# Sequence changes in an antibody Fv against a DUF559 domain-containing protein from *Salipiger*

Target, DUF559 domain-containing protein (its residues carry no prefix): MRQSFFQTYDARILRQVPTPAEAQLWQALRRRQLGGAKFRRQAPVGPWLLPFVCARARLAVVLYDDATVRAEAQEMHSGLRARGWRVLWLAEDAVCADPAGALTTIEEALNND

Starting antibody Fv, VH (H:) and VL (L:), each numbered sequentially along its chain: VH: QVQLVQSGAEVKKPGASVKVSCKASGYTFTEHFIHWVRQAPGQGLEYMGWILPDYPYTNYAQKFQGRVTMTRDTSISTVYMEVRRLRSDDTAVYYCATNHAMYAVWGQGTLVTVSS VL: DIVMTQSPSSLSASVGDRVTITCRASQNVGGNVHWYQHEPGKAPKLLIYATSFLAGGVTSRFSGSGSGTDFTLTISTLQPEDFATYYCLQFFYPPDTFGGGTKVDIK

The predicted pose of the binder on its target:
Amino acid sequence: MRQSFFQTYDARILRQVPTPAEAQLWQALRRRQLGGAKFRRQAPVGPWLLPFVCARARLAVVLYDDATVRAEAQEMHSGLRARGWRVLWLAEDAVCADPAGALTTIEEALNND
Amino acid sequence: QVQLVQSGAEVKKPGASVKVSCKASGYTFTEHFIHWVRQAPGQGLEYMGWILPDYPYTNYAQKFQGRVTMTRDTSISTVYMEVRRLRSDDTAVYYCATNHAMYAVWGQGTLVTVSS
Amino acid sequence: DIVMTQSPSSLSASVGDRVTITCRASQNVGGNVHWYQHEPGKAPKLLIYATSFLAGGVTSRFSGSGSGTDFTLTISTLQPEDFATYYCLQFFYPPDTFGGGTKVDIK
Repeated sequence: MRQSFFQTYDARILRQVPTPAEAQLWQALRRRQLGGAKFRRQAPVGPWLLPFVCARARLAVVLYDDATVRAEAQEMHSGLRARGWRVLWLAEDAVCADPAGALTTIEEALNND
Repeated sequence: QVQLVQSGAEVKKPGASVKVSCKASGYTFTEHFIHWVRQAPGQGLEYMGWILPDYPYTNYAQKFQGRVTMTRDTSISTVYMEVRRLRSDDTAVYYCATNHAMYAVWGQGTLVTVSS
Repeated sequence: DIVMTQSPSSLSASVGDRVTITCRASQNVGGNVHWYQHEPGKAPKLLIYATSFLAGGVTSRFSGSGSGTDFTLTISTLQPEDFATYYCLQFFYPPDTFGGGTKVDIK
């Protein structure tokens, strides 16, 4: 069975164990802590289930490592772009190495819609 | 194996139109975007836009909005990119690329020369 | 449109050299940068996707790093087949935009 980004990401969600990067970001994004923006986890947009979404800004934040980023991620990206969304990619190891920088990147994306 | 094959080189006069084809094989044509990129002589790569053949949906970079039209024929797994009202600075090699395999597969390029 | 500024625009190097090419985005683009190699007469070739991940079939002499506005492509030990022009591409803010390119010539 060919795995898609959507299917691969669903398997990670079904494990119910967030990565350290996911956990760190969610603690800072939840409850409107970043610039008052409402983020949701595991939110559907089109046929994709996305890790972090701010619907008002039409911004999706995707955390990835090599196992989760293949040709399907480009399809997801382009498909969301066709629907008026921006998809911000943050590598999981980059988030872990510099969580504050990741949050700055997200906040700047929110401010430059 | 994934492959994109483009139409041959063309020579056009200013004011004319050109339509470059890109035939895809080795994957499900309608499920993957085809992107267009060009390179003028002595210049870098310039992104033009994309088409999703299924619907289709298209998106054009601002510079090309209004002059470029992308279409497709699903029966032969082919996309077309048309540039209208050609100018001499449209002389370039035009490439298609599929987002299947992370932009890793490109067509061989089509030289379009616009000369008076 | 986002401006991607590559440095240097060209360089001369010898086989075996370590080569470093940089790309600066005019706005923060997160990890949304690809790197391409382009030899005259051939189609562009994806080297690095999403800042740091090696594309399939690409030698590990190539590596990418950075985030936000500053990105680096490194060739650890330059080989004869690496003399080409290299481009970064940002794919966060539409339209996608390429850097101006860095031509790597044999010294």

All structures and binding outcomes reported here were computed; none of these antibodies was made or tested in the laboratory.

## 1. Trial 1: H:W50→M/L:F92→Y

The first trial combined H:W50→M in CDR-H2 with L:F92→Y in CDR-L3. The product is expected to be a much weaker binder than the parent sequence, here the starting design. H:W50 had packed on A82, and L:F92 had filled a pocket formed by L59, R86, V87, L88 and A109. With both changed, the binder could no longer be placed reliably, so the new contacts are unknown. Tyrosine's added hydroxyl may suit this largely greasy pocket poorly, though the two effects cannot be separated.

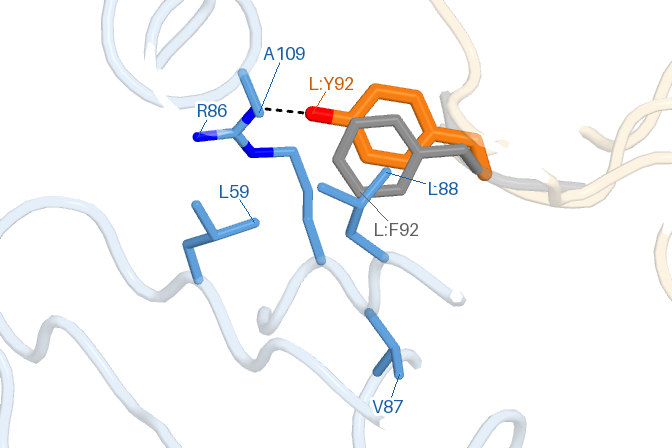
Close-up of L:F92→Y, with the old side chain in gray, the new one in orange and target residues L59, R86, V87, L88 and A109 in blue. Each close-up shows one of several predicted models, with close polar atoms joined by dashes; the description keeps to bonds found in a majority of the models.

## 2. Trial 2: L:N28→D/L:N32→H

Both substitutions, L:N28→D and L:N32→H, fell in CDR-L1. Again a much weaker binder is expected, and the parent sequence was kept. L:N28 had hydrogen-bonded to T105 and E108 on a target helix, while the side chain of L:N32 had bonded to the backbone of V87 and W89 on a strand. Neither set of contacts could be confirmed afterwards. Aspartate would place a negative charge near E108, a likely source of repulsion, but the histidine may have contributed equally.

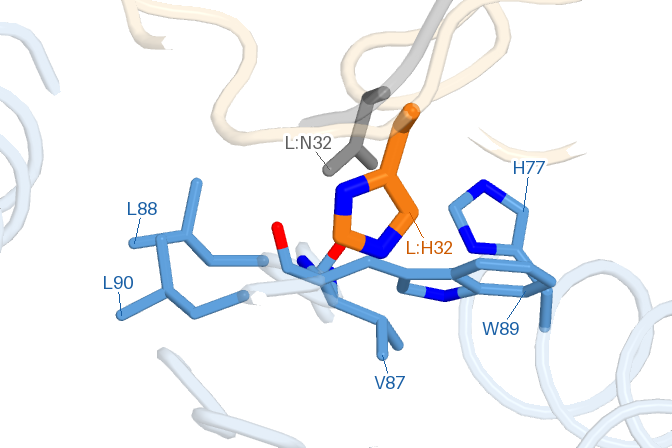
Close-up of L:N32→H, the variant laid onto the parent's pose, with H77, V87, L88, W89 and L90 drawn.

## 3. Trial 3: H:H35→A/L:N28→S

Here H:H35→A in CDR-H1 was paired with L:N28→S in CDR-L1. The variant is expected to be a stronger binder, and both substitutions were carried into the parent sequence. H:H35 had only brushed S78, and alanine made no lasting contact. L:S28 kept the hydrogen bond to T105 but gave up E108. Elsewhere, H:F33 gained packing on R81 and H:L52 on A82, while H:H32 lost its hydrogen bond to E75. The smaller side chains may have let the heavy chain settle closer, but which one mattered is unresolved.

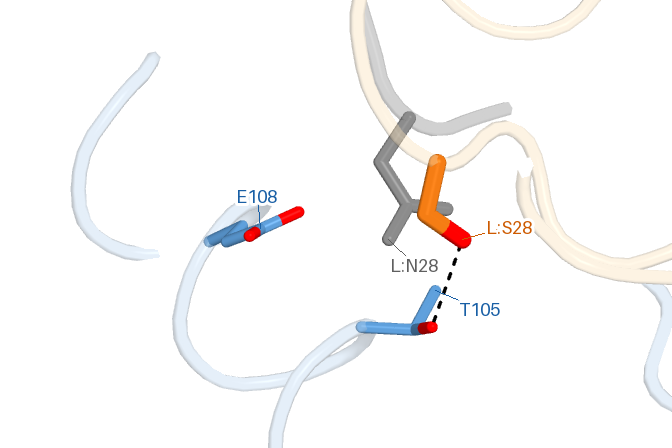
Close-up of L:N28→S, with T105 and E108 drawn.

## 4. Trial 4: L:T51→I/L:F92→P

L:T51→I in CDR-L2 was tested with L:F92→P in CDR-L3. This pair is expected to be a much weaker binder, and it was dropped. L:T51 had merely grazed Y64, whereas L:F92 still occupied the pocket around L59, R86, V87, L88 and A109. The model gave no dependable placement for the variant. Proline is smaller than phenylalanine and has no aromatic ring, so it probably filled the pocket less well.

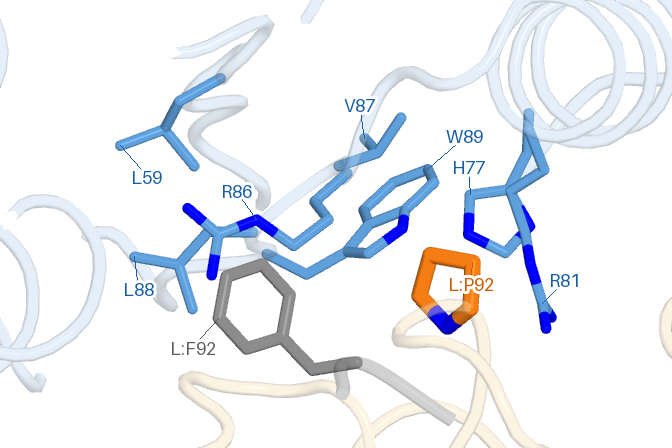
Close-up of L:F92→P, the variant laid onto the parent's pose, with L59, H77, R81, R86, V87, L88 and W89 drawn.

## 5. Trial 5: H:Y57→F/L:D96→G

This trial joined H:Y57→F in CDR-H2 to L:D96→G in CDR-L3. A much weaker binder is expected, so the parent sequence stood. H:Y57 had packed on A82, and L:D96 had formed a salt bridge with R81 on the same target helix. No trustworthy arrangement was predicted for the pair. Glycine has no side chain with which to answer the arginine's charge, which may explain much of the loss.

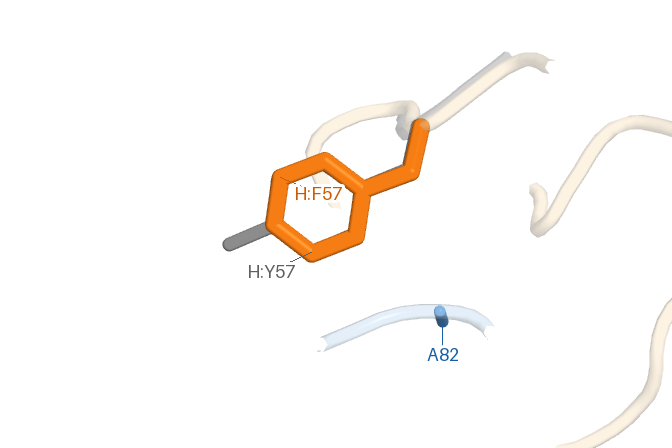
Close-up of H:Y57→F, the variant laid onto the parent's pose, with A82 drawn.

## 6. Trial 6: H:H32→E/L:N32→L

The substitutions were H:H32→E in CDR-H1 and L:N32→L in CDR-L1. Together they are expected to make a much weaker binder, and neither was retained. H:H32 had packed on E75; L:N32 had held the backbone of V87 and W89 through its side chain. The variant's position was too uncertain to read new contacts. Leucine cannot form the side-chain hydrogen bonds that asparagine made, a plausible cause, although glutamate facing E75 was an added risk.

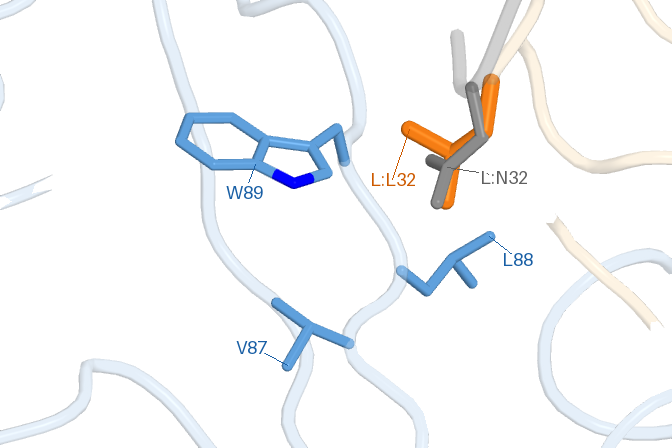
Close-up of L:N32→L, the variant laid onto the parent's pose, with V87, L88 and W89 drawn.

## 7. Trial 7: H:Y55→H/L:G31→L

H:Y55→H in CDR-H2 accompanied L:G31→L in CDR-L1. The result is expected to be a weaker binder, by a clear but not drastic margin, and the parent sequence was unchanged. H:55 had no steady target contact with either residue. L:L31 kept the backbone-to-backbone hydrogen bond with W89 and added packing on Y64, W89, L90 and A91, while L:F53 lost D65. The extra contact did not translate into a predicted gain; leucine's bulk may have disturbed its surroundings.

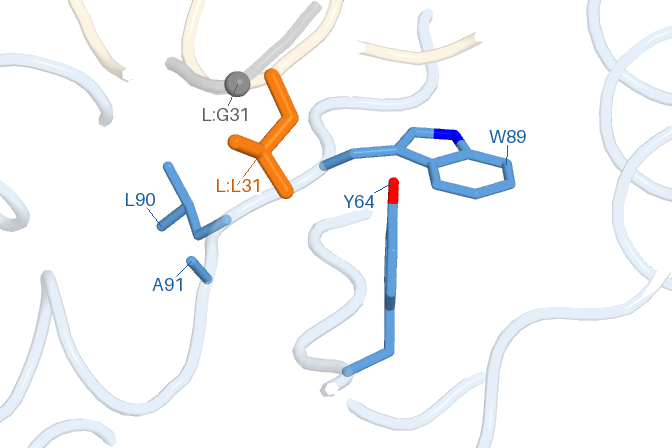
Close-up of L:G31→L, with Y64, W89, L90 and A91 drawn.

## 8. Trial 8: H:F33→S/L:G30→M

H:F33→S in CDR-H1 was combined with L:G30→M in CDR-L1. The variant is expected to be a much weaker binder and was set aside. H:F33 had packed on S78, R81 and A82; serine only skimmed A82. L:M30 packed on L88, T105, E108 and A109, but the whole binder shifted, and L:S28 lost T105. The bulk added at L:30 may have forced that shift, with the loss of the H:33 aromatic ring as a possible second cause.

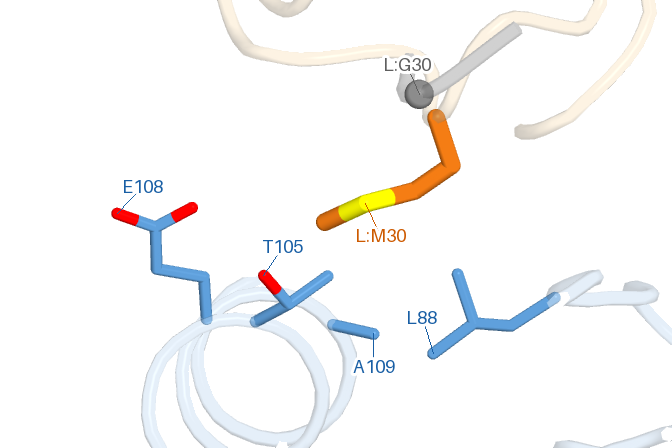
Close-up of L:G30→M, the old binder laid onto the new pose, with L88, T105, E108 and A109 drawn.

## 9. Trial 9: H:H32→R/L:F91→Y

H:H32→R in CDR-H1 was tried alongside L:F91→Y in CDR-L3. The pair is expected to bind about as well as the parent sequence, which was retained. H:R32 came only marginally near E75, where histidine had packed. L:Y91 still packed on H77 but left W89. Tyrosine resembles phenylalanine in size and aromaticity, which may be why little changed.

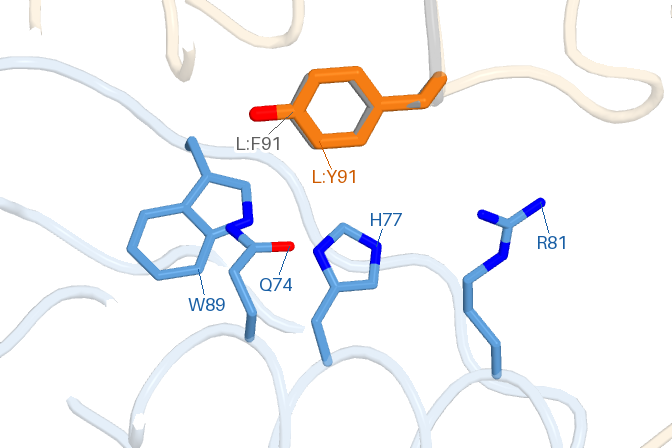
Close-up of L:F91→Y, with Q74, H77, R81 and W89 drawn.

## 10. Trial 10: H:E31→G/L:F91→D

This variant carried H:E31→G in CDR-H1 and L:F91→D in CDR-L3. It is expected to be a stronger binder, and both substitutions entered the parent sequence. H:E31 had sat near the like-charged E75; glycine removed that charge. L:F91 had packed on H77 and W89, whereas L:D91 hydrogen-bonded to H77 and formed a salt bridge with R81. H:N99 also gained a hydrogen bond to the backbone of S78. Better charge matching is a reasonable explanation, but the trial does not show which substitution supplied it.

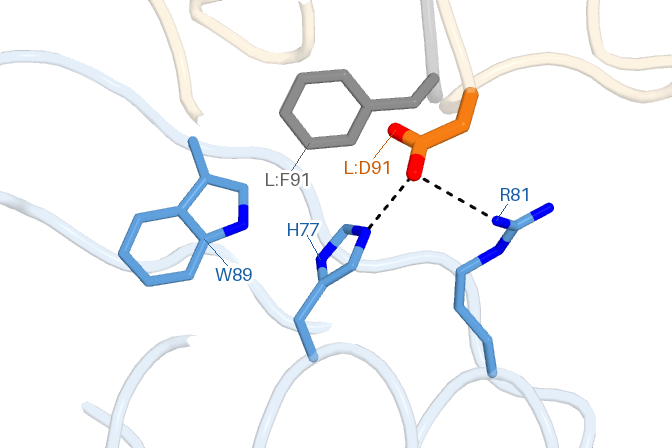
Close-up of L:F91→D, with H77, R81 and W89 drawn.

## 11. Trial 11: L:H34→N/L:D96→Y

L:H34→N in CDR-L1 was joined to L:D96→Y in CDR-L3. A much weaker binder is expected, and the parent sequence remained in place. L:H34 had barely met H77, but L:D96 had kept its salt bridge with R81. The variant could not be docked with any certainty. Tyrosine carries no negative charge to pair with the arginine, which probably hurt.

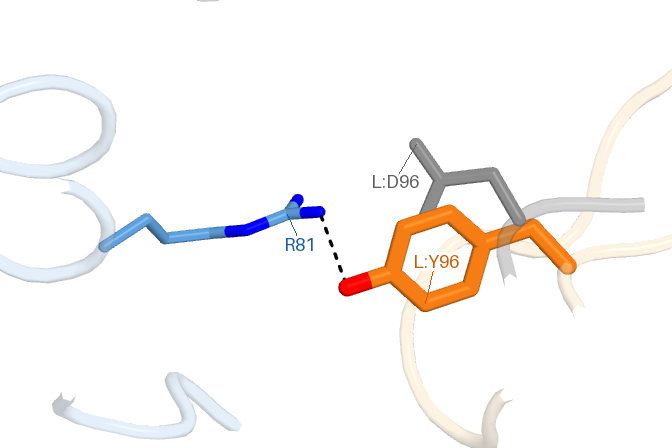
Close-up of L:D96→Y, with R81 drawn.

## 12. Trial 12: H:G31→S/H:F33→V

Two CDR-H1 substitutions, H:G31→S and H:F33→V, were made together. They are expected to give a weaker binder, and were not kept. H:G31 had lightly touched A82, a contact serine did not hold. H:F33 had packed on R81; valine packed on A82 instead, and H:N99 lost its bond to the backbone of S78. Valine is smaller and not aromatic, so it may cover the arginine less well.

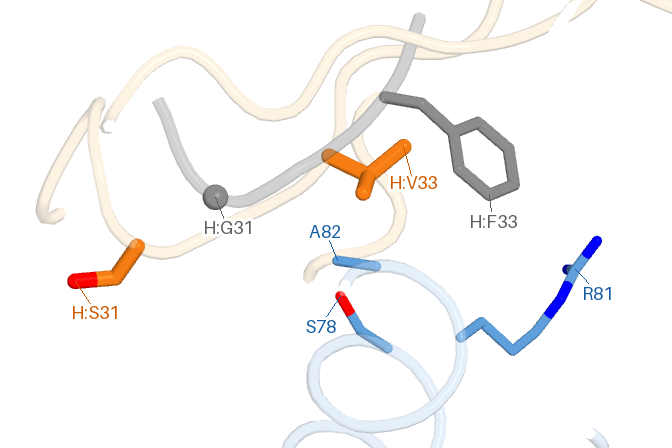
Close-up of H:F33→V and H:G31→S, with S78, R81 and A82 drawn.

## 13. Trial 13: H:Y103→W/L:G31→H

H:Y103→W in CDR-H3 was paired with L:G31→H in CDR-L1. The product is expected to be a much weaker binder, so the parent sequence was kept. Residue H:103 hovered near R81 before and after. L:H31 retained the backbone bond with W89 and added packing and hydrogen bonds along W89 and A91. However, H:N99 lost the backbone of S78, and H:A101 lost its backbone hydrogen bond to Q74. These contacts do not fully explain so large a drop.

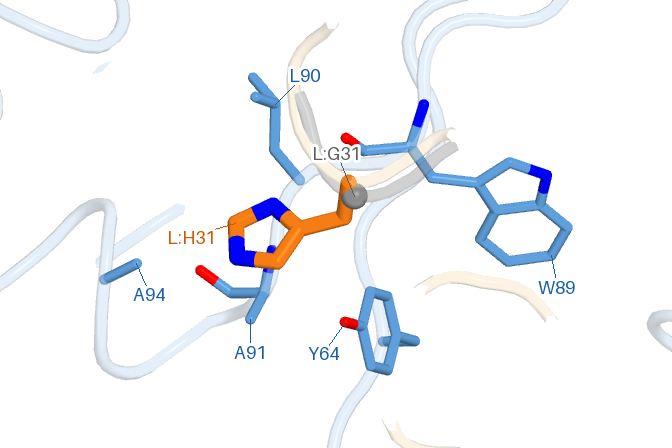
Close-up of L:G31→H, with Y64, W89, L90, A91 and A94 drawn.

## 14. Trial 14: L:S28→N/L:N32→D

In CDR-L1, L:S28→N restored the starting residue while L:N32→D introduced an acid. The pair is expected to be a much weaker binder and was rejected. L:S28 had bonded to T105, and L:N32 to the backbone of V87 and W89. The prediction gave no secure pose from which to judge replacements. Aspartate's charge may be costly where a neutral amide had fitted, though the change at L:28 could also have played a part.

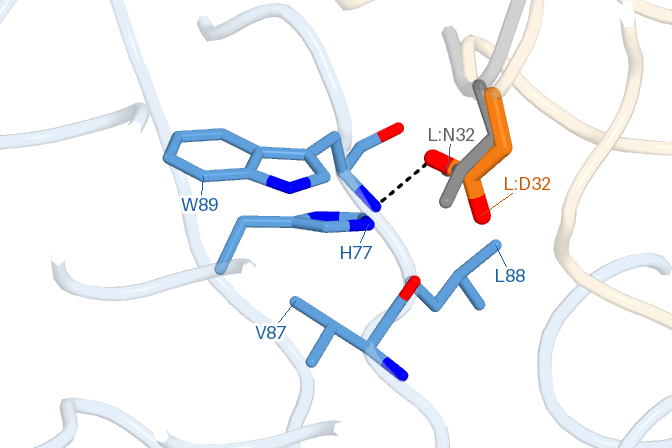
Close-up of L:N32→D, with H77, V87, L88 and W89 drawn.

## 15. Trial 15: L:Q27→L/L:D91→V

L:Q27→L in CDR-L1 was tested with L:D91→V in CDR-L3. Binding is expected to be much the same, and the parent sequence was left as it was. L:Q27 had skirted E108 and N112; leucine packed on E108. L:V91 still packed on H77 but lost the salt bridge with R81. L:D96 may have continued to meet the arginine's charge, or the change at L:27 may have compensated.

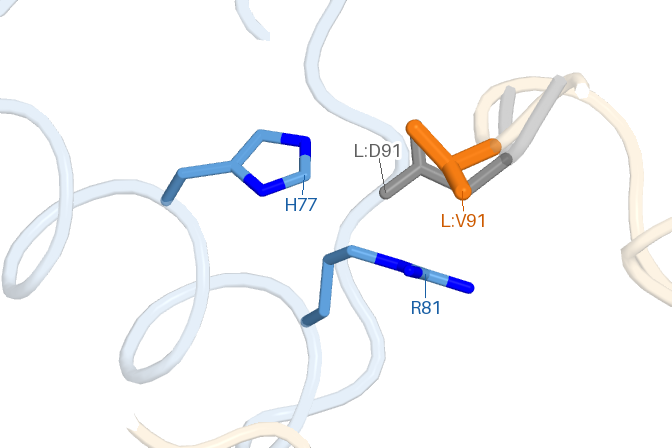
Close-up of L:D91→V, with H77 and R81 drawn.

## 16. Trial 16: L:G31→K/L:F53→L

L:G31→K in CDR-L1 was combined with L:F53→L in CDR-L2. A much weaker binder is expected, and neither substitution was adopted. L:G31 had shared a backbone hydrogen bond with W89, and L:F53 had packed on Y64, T68 and R70. Their replacements could not be located with confidence. Leucine lacks the aromatic face of phenylalanine and may pack less well there, but lysine at L:31 is an equally possible culprit.

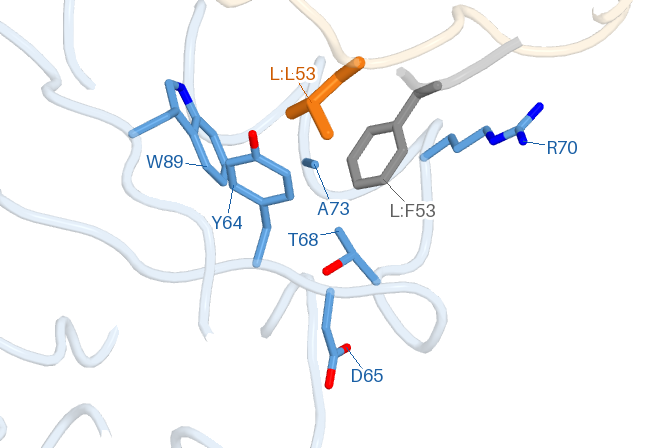
Close-up of L:F53→L, with Y64, D65, T68, R70, A73 and W89 drawn.

## 17. Trial 17: L:Q27→F/L:G30→D

Both L:Q27→F and L:G30→D lay in CDR-L1. The variant is expected to be a much weaker binder, and the parent sequence was retained. L:Q27 had approached E108 and N112 only loosely, and L:G30 had lain close to L88, W89, L90 and T105 without firm packing. No reliable pose emerged. Glycine's lack of a side chain may matter in this tight spot, although phenylalanine at L:27 cannot be excluded.

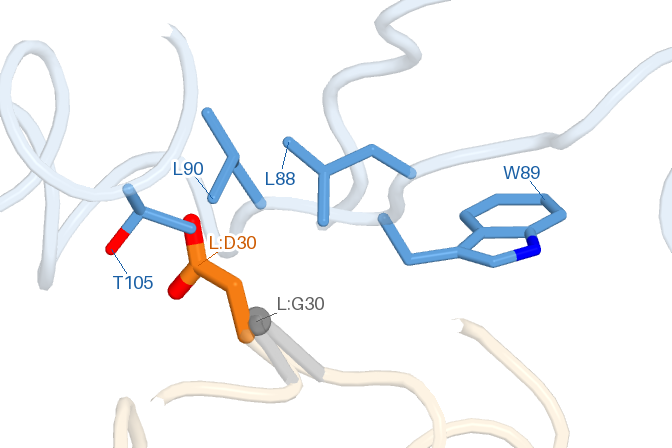
Close-up of L:G30→D, the variant laid onto the parent's pose, with L88, W89, L90 and T105 drawn.

## Best design and what the target favors

The best design was the product of trial 10, carrying H:E31→G/H:H35→A/L:N28→S/L:F91→D. It is expected to be a much stronger binder than the starting design.

Best design, VH and VL: VH: QVQLVQSGAEVKKPGASVKVSCKASGYTFTGHFIAWVRQAPGQGLEYMGWILPDYPYTNYAQKFQGRVTMTRDTSISTVYMEVRRLRSDDTAVYYCATNHAMYAVWGQGTLVTVSS VL: DIVMTQSPSSLSASVGDRVTITCRASQSVGGNVHWYQHEPGKAPKLLIYATSFLAGGVTSRFSGSGSGTDFTLTISTLQPEDFATYYCLQDFYPPDTFGGGTKVDIK

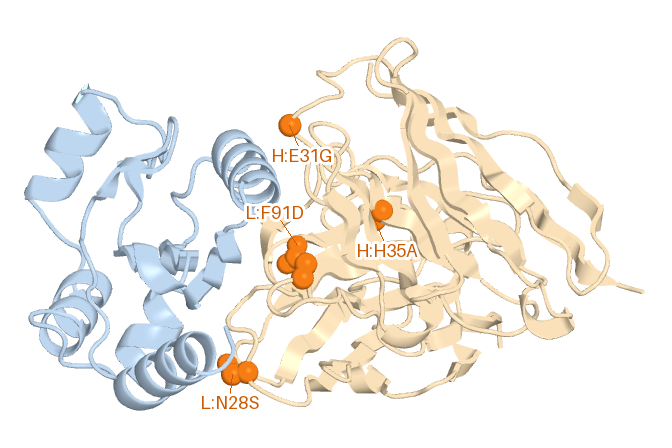
The whole final complex, with the target in pale blue, the binder in pale orange and the side chains that differ from the start as orange spheres.

The predictions favor a light chain that fits closely along the target's strand from R86 to L90. L:F92 should stay a phenylalanine in its mostly greasy pocket, and L:N32 should stay a neutral, polar asparagine that can bond to the strand's backbone. Every replacement at these two positions came with a large predicted loss, though always alongside a second substitution. L:G30 and L:G31 are best left as glycine: added side chains lowered predicted binding even when they gained contacts.

On the helix bearing R81, an acid at L:D96 appears valuable, since both uncharged replacements accompanied large losses. Position L:91 is more tolerant: aspartate arrived with a gain, but valine and tyrosine each accompanied little change. An aromatic side chain at H:F33 is favored over serine or valine, and L:F53 probably deserves the same caution. At L:28, a small polar serine that reaches T105 is the safest choice, while acids near E75 or E108 are best avoided. Because substitutions were always paired, these preferences remain provisional.